# A minibinder against the Ig-like V-type domain of mouse butyrophilin-like protein 9

A tyrosine on a loop of the target offered a broad aromatic surface, and side chains from different parts of the starting minibinder gathered around it. The target was the Ig-like V-type domain of mouse butyrophilin-like protein 9, and the site ran from that tyrosine across leucine-bearing surface to charged residues at its edges.

Target sequence: DKVWVLGPEESILARVGEAVEFPCRLSSYQDAEHMEIRWFRAQVSNVVYLYQEPQGRSSLQMAQFRNRTLFEAYDIAEGSVNLHILKVLPSDEGRYGCRFLSDNFSGEATWELE

Starting binder: GEEERERLARALKRFLEEKGPQLSSYVKVVLRFLIRIAEMKSPDKIERLARSLDEALEYVKENREEFGEVADGILEVLGRL

Modelled complex:
């Protein structure tokens, strides 16, 4: 019954100017609406996008990702979320991850954007 | 209202269908998201996505020419949510 975070494939190829998806989910069907869910670049402090309820307009996002992300939470009650990077830049290449955090759980997955 | 949103959804689907090969992937991503919001009935689900909706609307505002004839409708109908 161990729960872990599942992210995209270990390596994602993207074309400059195109959208890319960073789907993340919990390995079990469970509600993640009350968790902090963070997409990060290289390390958790470099925020690509932050979800945390109650969700207002967050200013924690790194400036280079502002206006280039789109968060989807259609299935968050089942532990699934998705983040789009809308216009991939050559400078976006690198290691990324997502982290789910609550009082009773912490887990993350990482992958490479190429 | 709901009727306006349903008309918008049909217009967006038609635009996506007719212009799809010429649209960049990020425009298509935004359009599909907006279609889903326009068809959504649940106020709780819409509120959950309010930040994402605002971000999508800002993208449309900043890139109006990529959205052609549907840009104004998007901003007027979904901007009231």
């Amino acid at each position: 019954d161990k729960v872990w975070v599942l992210g995209p494939e270990e390596s994602i190829l993207a074309r400059v100017g195109e959208a890319v998806e960073f789907p993340c989910r919990l390995s079990s069907y469970q509600d993640a609406e009350h968790m902090e869910i963070r997409w990060f670049r290289a390390q958790v402090s470099n925020v690509v996008y932050l979800y945390q309820e109650p969700q207002g307009r967050s200013s924690l996002q790194m400036a280079q990702f502002r206006n280039r992300t789109l968060f989807e939470a259609y299935d968050i009650a089942e532990g699934s979320v998705n983040l789009h990077i809308l216009k991939v830049l050559p400078s976006d290449e690198g290691r990324y991850g997502c982290r789910f955090l609550s009082d009773n759980f912490s887990g993350e997955a990482t992958w490479e954007l190429e | 209202g709901e009727e306006e949103r349903e008309r918008l959804a049909r217009a967006l689907k038609r635009f996506l269908e007719e212009k799809g090969p010429q649209l960049s992937s990020y425009v298509k991503v935004v359009l599909r998201f907006l279609i889903r919001i326009a068809e959504m009935k649940s106020p709780d689900k819409i509120e959950r996505l309010a930040r994402s909706l605002d971000e999508a609307l800002e993208y449309v505002k900043e890139n109006r020419e990529e959205f052609g004839e549907v840009a104004d409708g998007i901003l007027e109908v979904l901007g009231r949510l």

All structures and outcomes here were computed, not measured, so experiments might show different effects on binding.

Binder helix 2 lay across target L70, H84 and L86 and reached the tyrosine, target Y74. Helix 3 met target E33, Y49, F71, A73 and K87, among others. Each trial made one mutation in the incumbent, the best-ranked binder up to that point. Mutations always refer to the binder.

## Helix 2 over target L86

Trial 1 made V29Y, replacing a valine that rested against target H84 and L86. Predicted affinity fell sharply. The variant could not be placed on the target with confidence, so its contacts were unknown. A compact valine probably fitted a gap too narrow for a tyrosine ring.

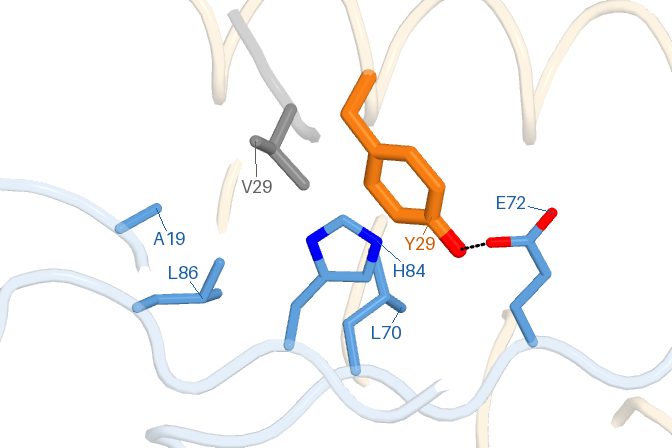
V29Y near target H84 and L86, with the old side chain in gray, the new one in orange and target residues in blue. Only one of the repeated predictions is pictured each time, with dashes for its possible hydrogen bonds; the discussion ignores those that don't recur across predictions.

Trial 2, V30K, changed the next valine, which also touched target L86. This variant ranked far lower than the incumbent, and no reliable binding geometry emerged. Lysine may have been costly because a charge next to a leucine tends to lose hydration without gaining a polar partner.

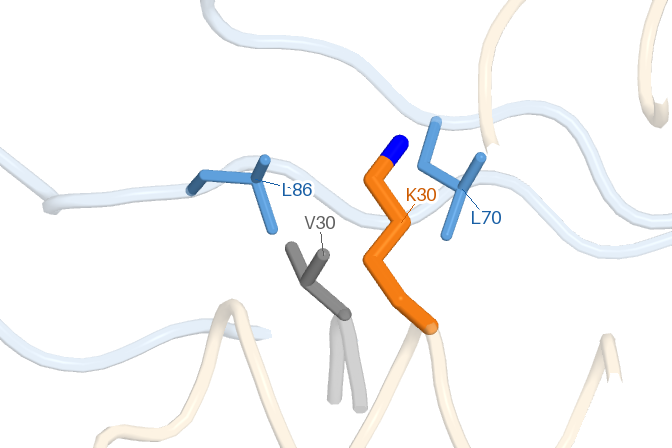
V30K beside target L70 and L86.

## Around target Y49 and L70

In trial 3, R51G removed a helix 3 arginine that lay against target Y49 and S58, hydrogen-bonding to target Y49 and the backbone of target L50. The modelled interaction got weaker. The binder's placement became uncertain, leaving the cause open: glycine removes a long, positively charged side chain and also tends to loosen a helix, and either could have mattered.

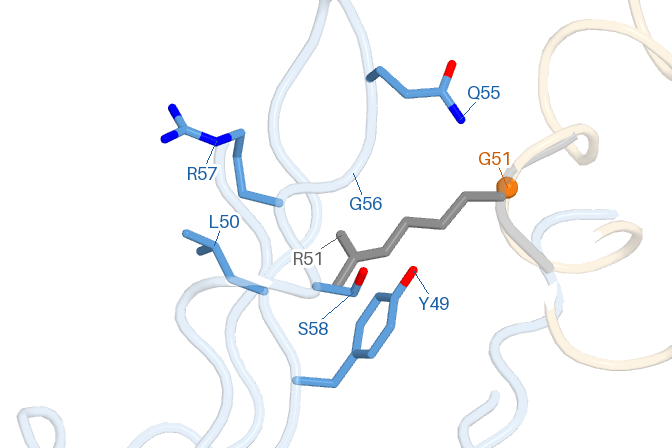
R51G with target Y49, L50 and S58.

Trial 4 tested F33V in helix 2, where the phenylalanine spanned target L70, E72 and Y74. The mutation was predicted to be neutral, and the starting design remained the incumbent. Valine still reached target L70 and E72, but not Y74. Among other shifts, binder R36 gained a salt bridge with target E72 and binder L49 lost touch with target A73. A smaller hydrophobic group seemed sufficient, perhaps because gains offset losses.

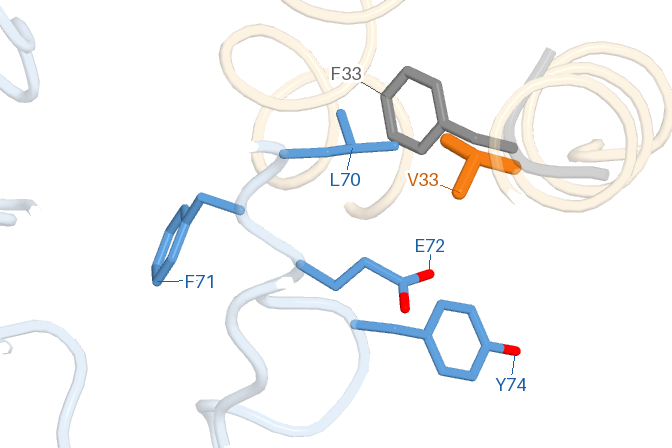
F33V against target L70, E72 and Y74.

## The rim at target G17 and K87

Trial 5 introduced Y26N near the beginning of helix 2, where the tyrosine leaned on target L86 and K87. Predicted affinity rose, and this variant became the incumbent. Asparagine kept those contacts and added hydrogen bonds to the backbone of target G17, A19 and K87. Its short amide, able both to donate and to accept hydrogen bonds, probably suited these loop backbones better than a bulky ring did.

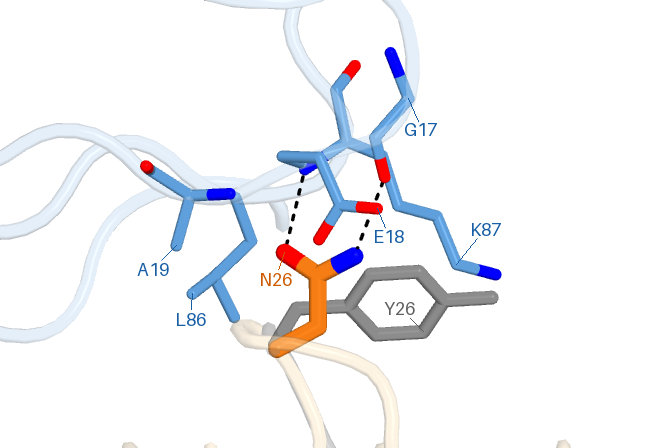
Y26N among target G17, A19, L86 and K87.

Trial 6, N63E, altered a binder loop asparagine that hydrogen-bonded to target K87. The variant ranked about level with the incumbent and was not kept. Glutamate formed a salt bridge with the same lysine. Exchanging one polar contact for another may have gained little, since water competes well for charged groups.

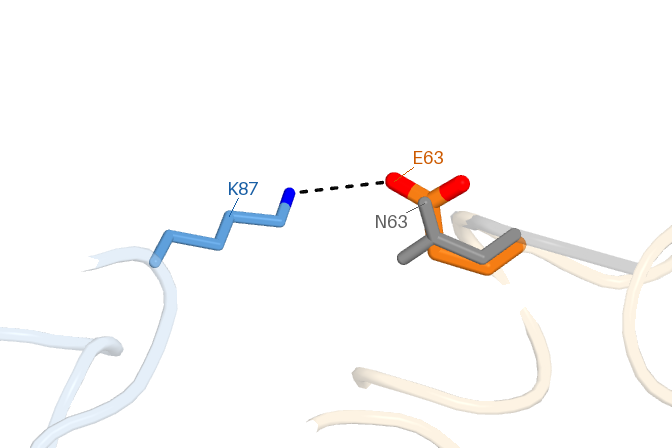
N63E next to target K87.

In trial 7, Y59I replaced a helix 3 tyrosine in contact with target L86 and K87. Predicted affinity hardly moved, so the tyrosine stayed. Isoleucine touched only target L86. Elsewhere, binder E55 picked up a hydrogen bond to target Y49, while binder R51 traded contact with target S58 for a hydrogen bond to the backbone of target L50. The aromatic ring appeared dispensable.

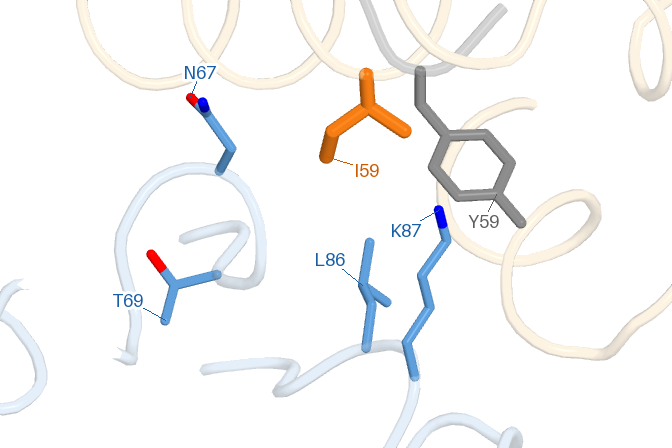
Y59I with target N67, T69, L86 and K87.

Trial 8 made S24R in the loop before helix 2, at a serine that only grazed target E18. The mutation was predicted to be deleterious. Arginine merely brushed target G17, and binder N26 lost its hydrogen bonds to the backbone of target G17 and K87. The larger residue probably disturbed this neighbouring arrangement, and contacts gained elsewhere did not appear to compensate.

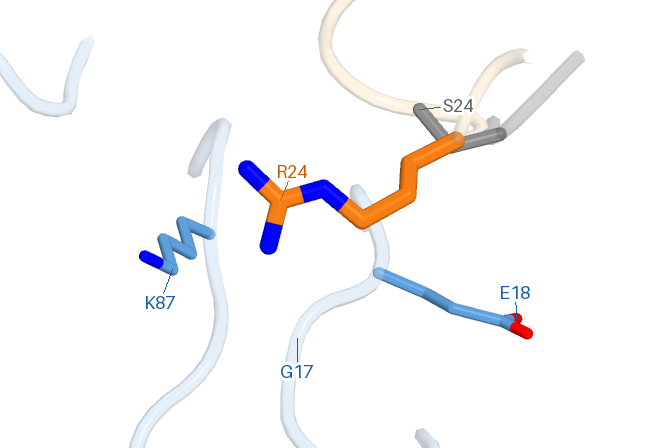
S24R near target G17, E18 and K87.

## Helix 3 along target F71 and A73

Trial 9 tested L49H, at a leucine that sat against target E72 and A73 in the incumbent. The variant ranked higher, and Y26N/L49H was carried forward. Histidine retained those contacts, reached target Y74 and hydrogen-bonded to the backbone of target A73. A flat ring with polar nitrogens plausibly suited a spot offering both an aromatic neighbour and an available backbone group. Other contacts shifted too, including a new salt bridge between binder R48 and target E53.

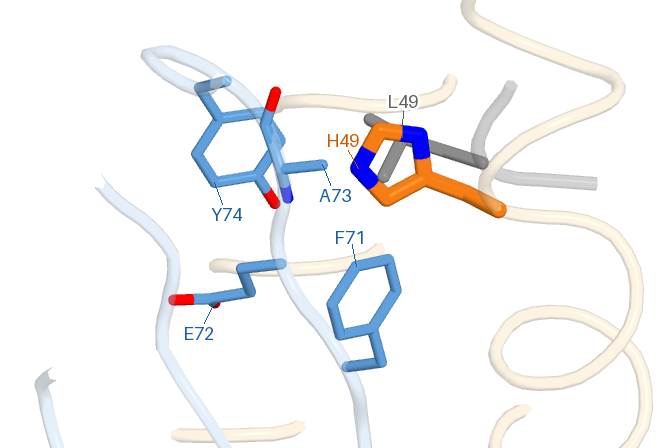
L49H beside target E72, A73 and Y74.

Trial 10, S52L, replaced a serine that touched target L70 and hydrogen-bonded to the backbone of target F71. The modelled interaction got much weaker, and the binder had no dependable position on the target. Leucine cannot make the serine's side-chain hydrogen bond, and its bulk probably did not fit where the helix approached the target strand.

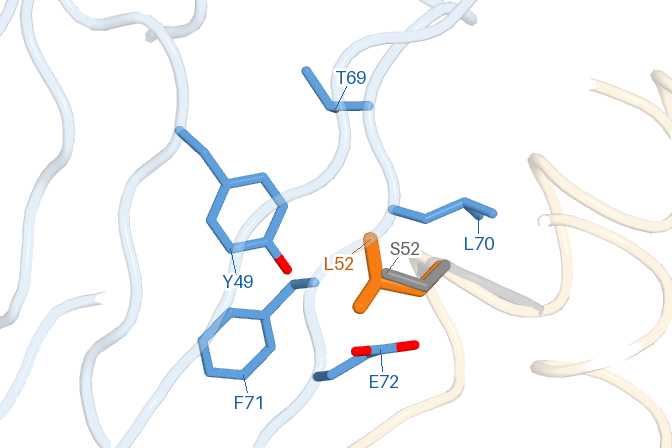
S52L, laid onto the earlier design's pose, with target Y49, L70 and F71.

In trial 11, R48A shortened an arginine that lay along target E33, Y51, A73 and I76 and formed salt bridges with target E33 and E53. Predicted affinity fell. Alanine made only glancing contact with target Q55 and F71. The position likely needed arginine's reach, its positive charge or both to engage this partly acidic, partly hydrophobic patch.

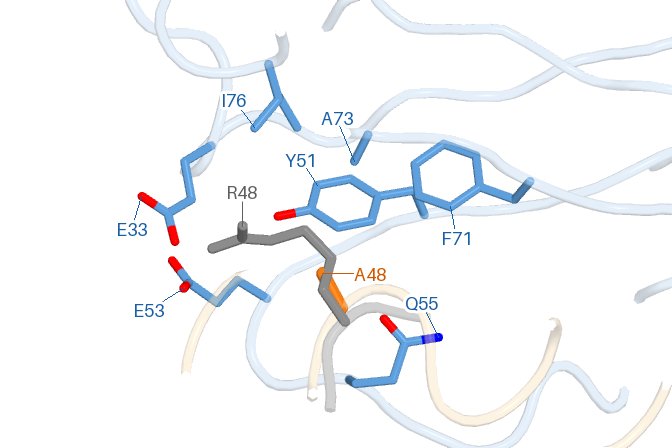
R48A with target E33, Y51, E53, A73 and I76.

Trial 12 made S52I, again at the serine that met target L70 and the backbone of target F71. The design ranked far worse than the incumbent. No trustworthy model of its contacts resulted. Isoleucine branches close to the backbone and lacks a hydroxyl, so it probably shared leucine's problems of crowding and a missing hydrogen bond.

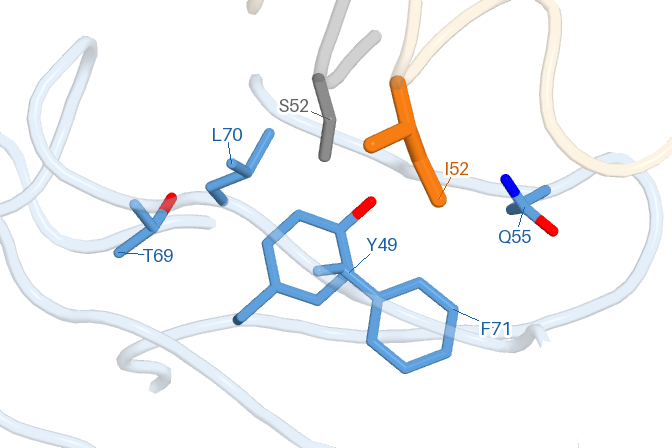
S52I near target T69, L70 and F71.

Trial 13, S52E, put a charged side chain in place of the same serine and its hydrogen bond to the backbone of target F71. It was predicted to be strongly deleterious. Glutamate touched target L70 and F71 and hydrogen-bonded to target Y49, but the backbone bond was gone. Binder R48 also lost its packing against target E33 and Y51 and its salt bridge with target E53. Together, the substitutions suggested that position 52 needed serine's small size, its hydroxyl or both, and that polarity alone was not enough.

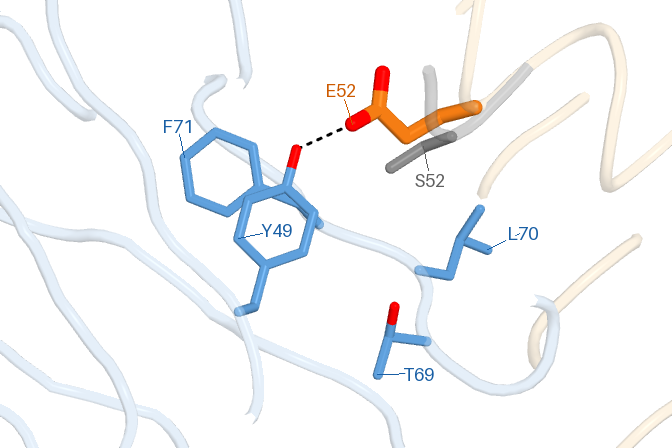
S52E with target Y49, L70 and F71.

## Helix 3 beside target N67

Trial 14 introduced E55V, at a glutamate resting against target N67. The modelled interaction got stronger, making Y26N/L49H/E55V the incumbent. Valine touched the same asparagine. Elsewhere, binder E47 met target P54 and binder S25 regained a backbone hydrogen bond to target E18, while binder R48 lost its salt bridge with target E53. These mixed shifts did not clearly explain the gain. One possibility was that valine avoided the cost of partly burying a charge.

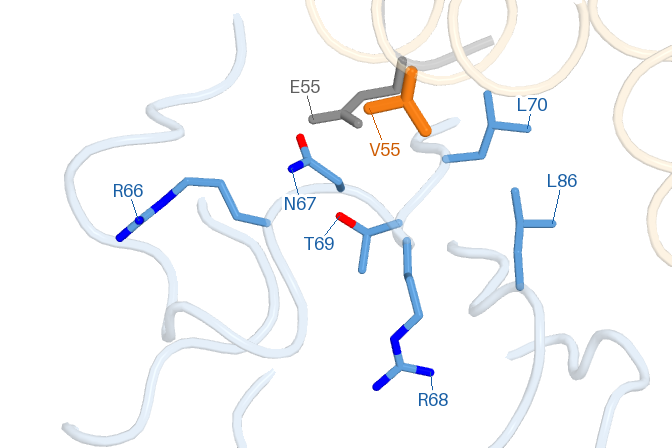
E55V near target R66, N67 and T69.

Trial 15 tested R51K. By then the arginine touched target S58 and hydrogen-bonded to target N67 and the backbone of target R66. The ranking was essentially unchanged, and arginine was retained. Lysine did little more than skim target Y49, so the arginine's particular hydrogen bonds seemed unnecessary. Read alongside R51G, this pointed to positive charge or helix stability as the more important feature.

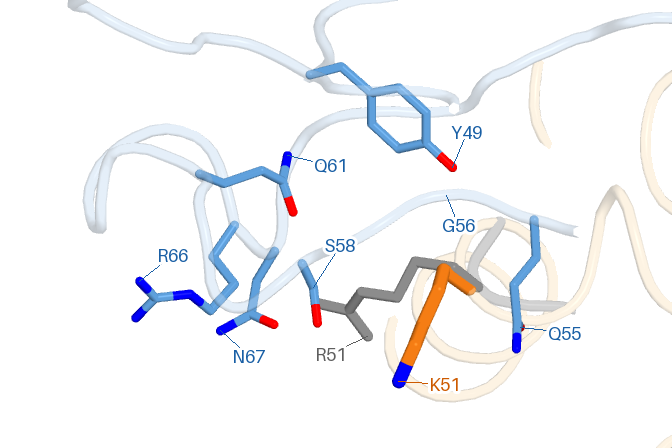
R51K with target Y49, S58, R66 and N67.

## The flanks at target K87 and Y74

In trial 16, E62D shortened a helix 3 glutamate that made marginal contact with target K87. The mutation was predicted to be neutral and was not adopted. Aspartate had no persistent partner on the target. It preserved the negative charge, and there was probably little contact to lose.

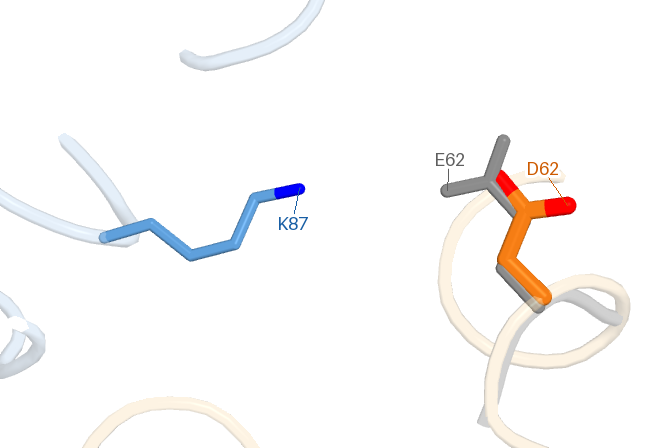
E62D near target K87.

Trial 17, R36K, changed a helix 2 arginine lying against target Y74. Predicted affinity held steady, and the incumbent stood. Lysine lay against the same ring, which suggested that either long, positively charged side chain could cover it.

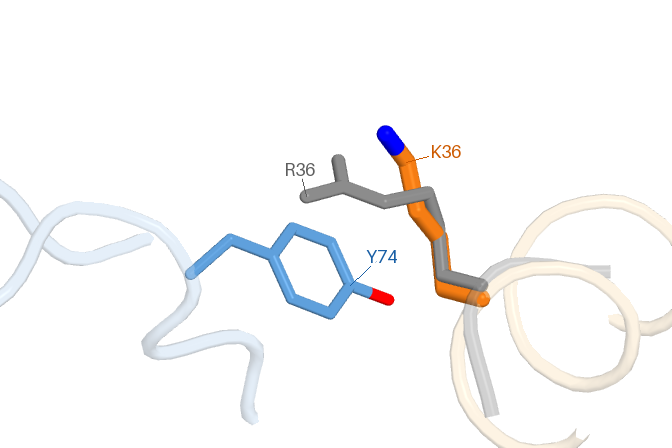
R36K beside target Y74.

Trial 18 made Y59W, at a tyrosine that now touched only target K87. The variant ranked about the same and was set aside. Tryptophan reached target L86 as well as K87, but binder S25 lost its backbone hydrogen bond to target E18, and binder N26 lost its packing against target K87. The extra coverage may have been cancelled by those losses, or may simply have mattered little.

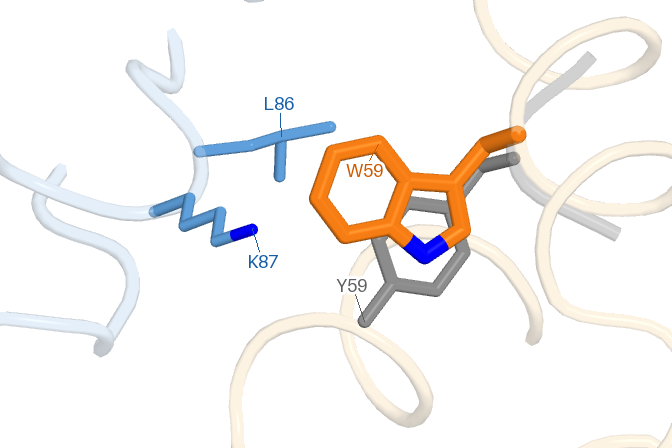
Y59W against target L86 and K87.

## The whole interface

The best design overall carried Y26N/L49H/E55V. It ranked far better than the start, and its interface was predicted with confidence.

Final binder: GEEERERLARALKRFLEEKGPQLSSNVKVVLRFLIRIAEMKSPDKIERHARSLDVALEYVKENREEFGEVADGILEVLGRL

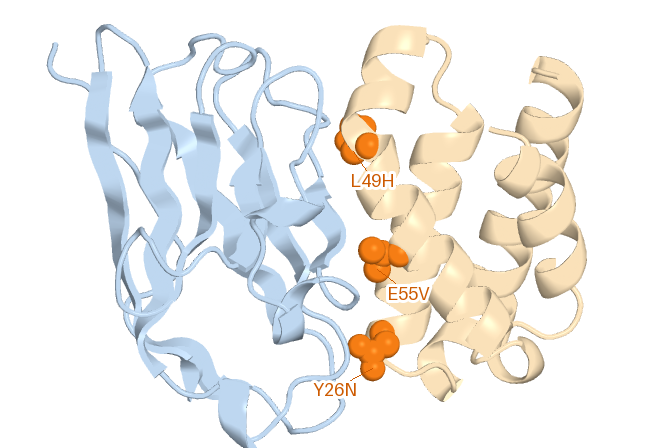
The whole final complex, with the target in pale blue, the binder in pale orange and the side chains changed by Y26N/L49H/E55V as orange spheres.

The predictions favored side chains that hydrogen-bonded to the target's backbone: asparagine at binder position 26 for the loops at target G17 and K87, histidine at position 49 for target A73 and the adjacent Y74 ring, and a small serine at position 52 for target F71. They also favored a long, positive arginine at binder position 48 facing target E33, a compact valine at position 29 over target H84 and L86, and valine over glutamate at position 55.

Other binder positions were more forgiving. Position 33 accepted a smaller hydrophobic residue, 59 took isoleucine or tryptophan, 36 and 51 took lysine, and 62 and 63 tolerated the acidic replacements tried.

In the binder, the predictions argued against a large ring at position 29, lysine at 30, arginine at 24, and cutting back to alanine at 48 or glycine at 51. Most consistently, they argued against enlarging S52, where every replacement tried, hydrophobic or charged, sharply lowered predicted affinity.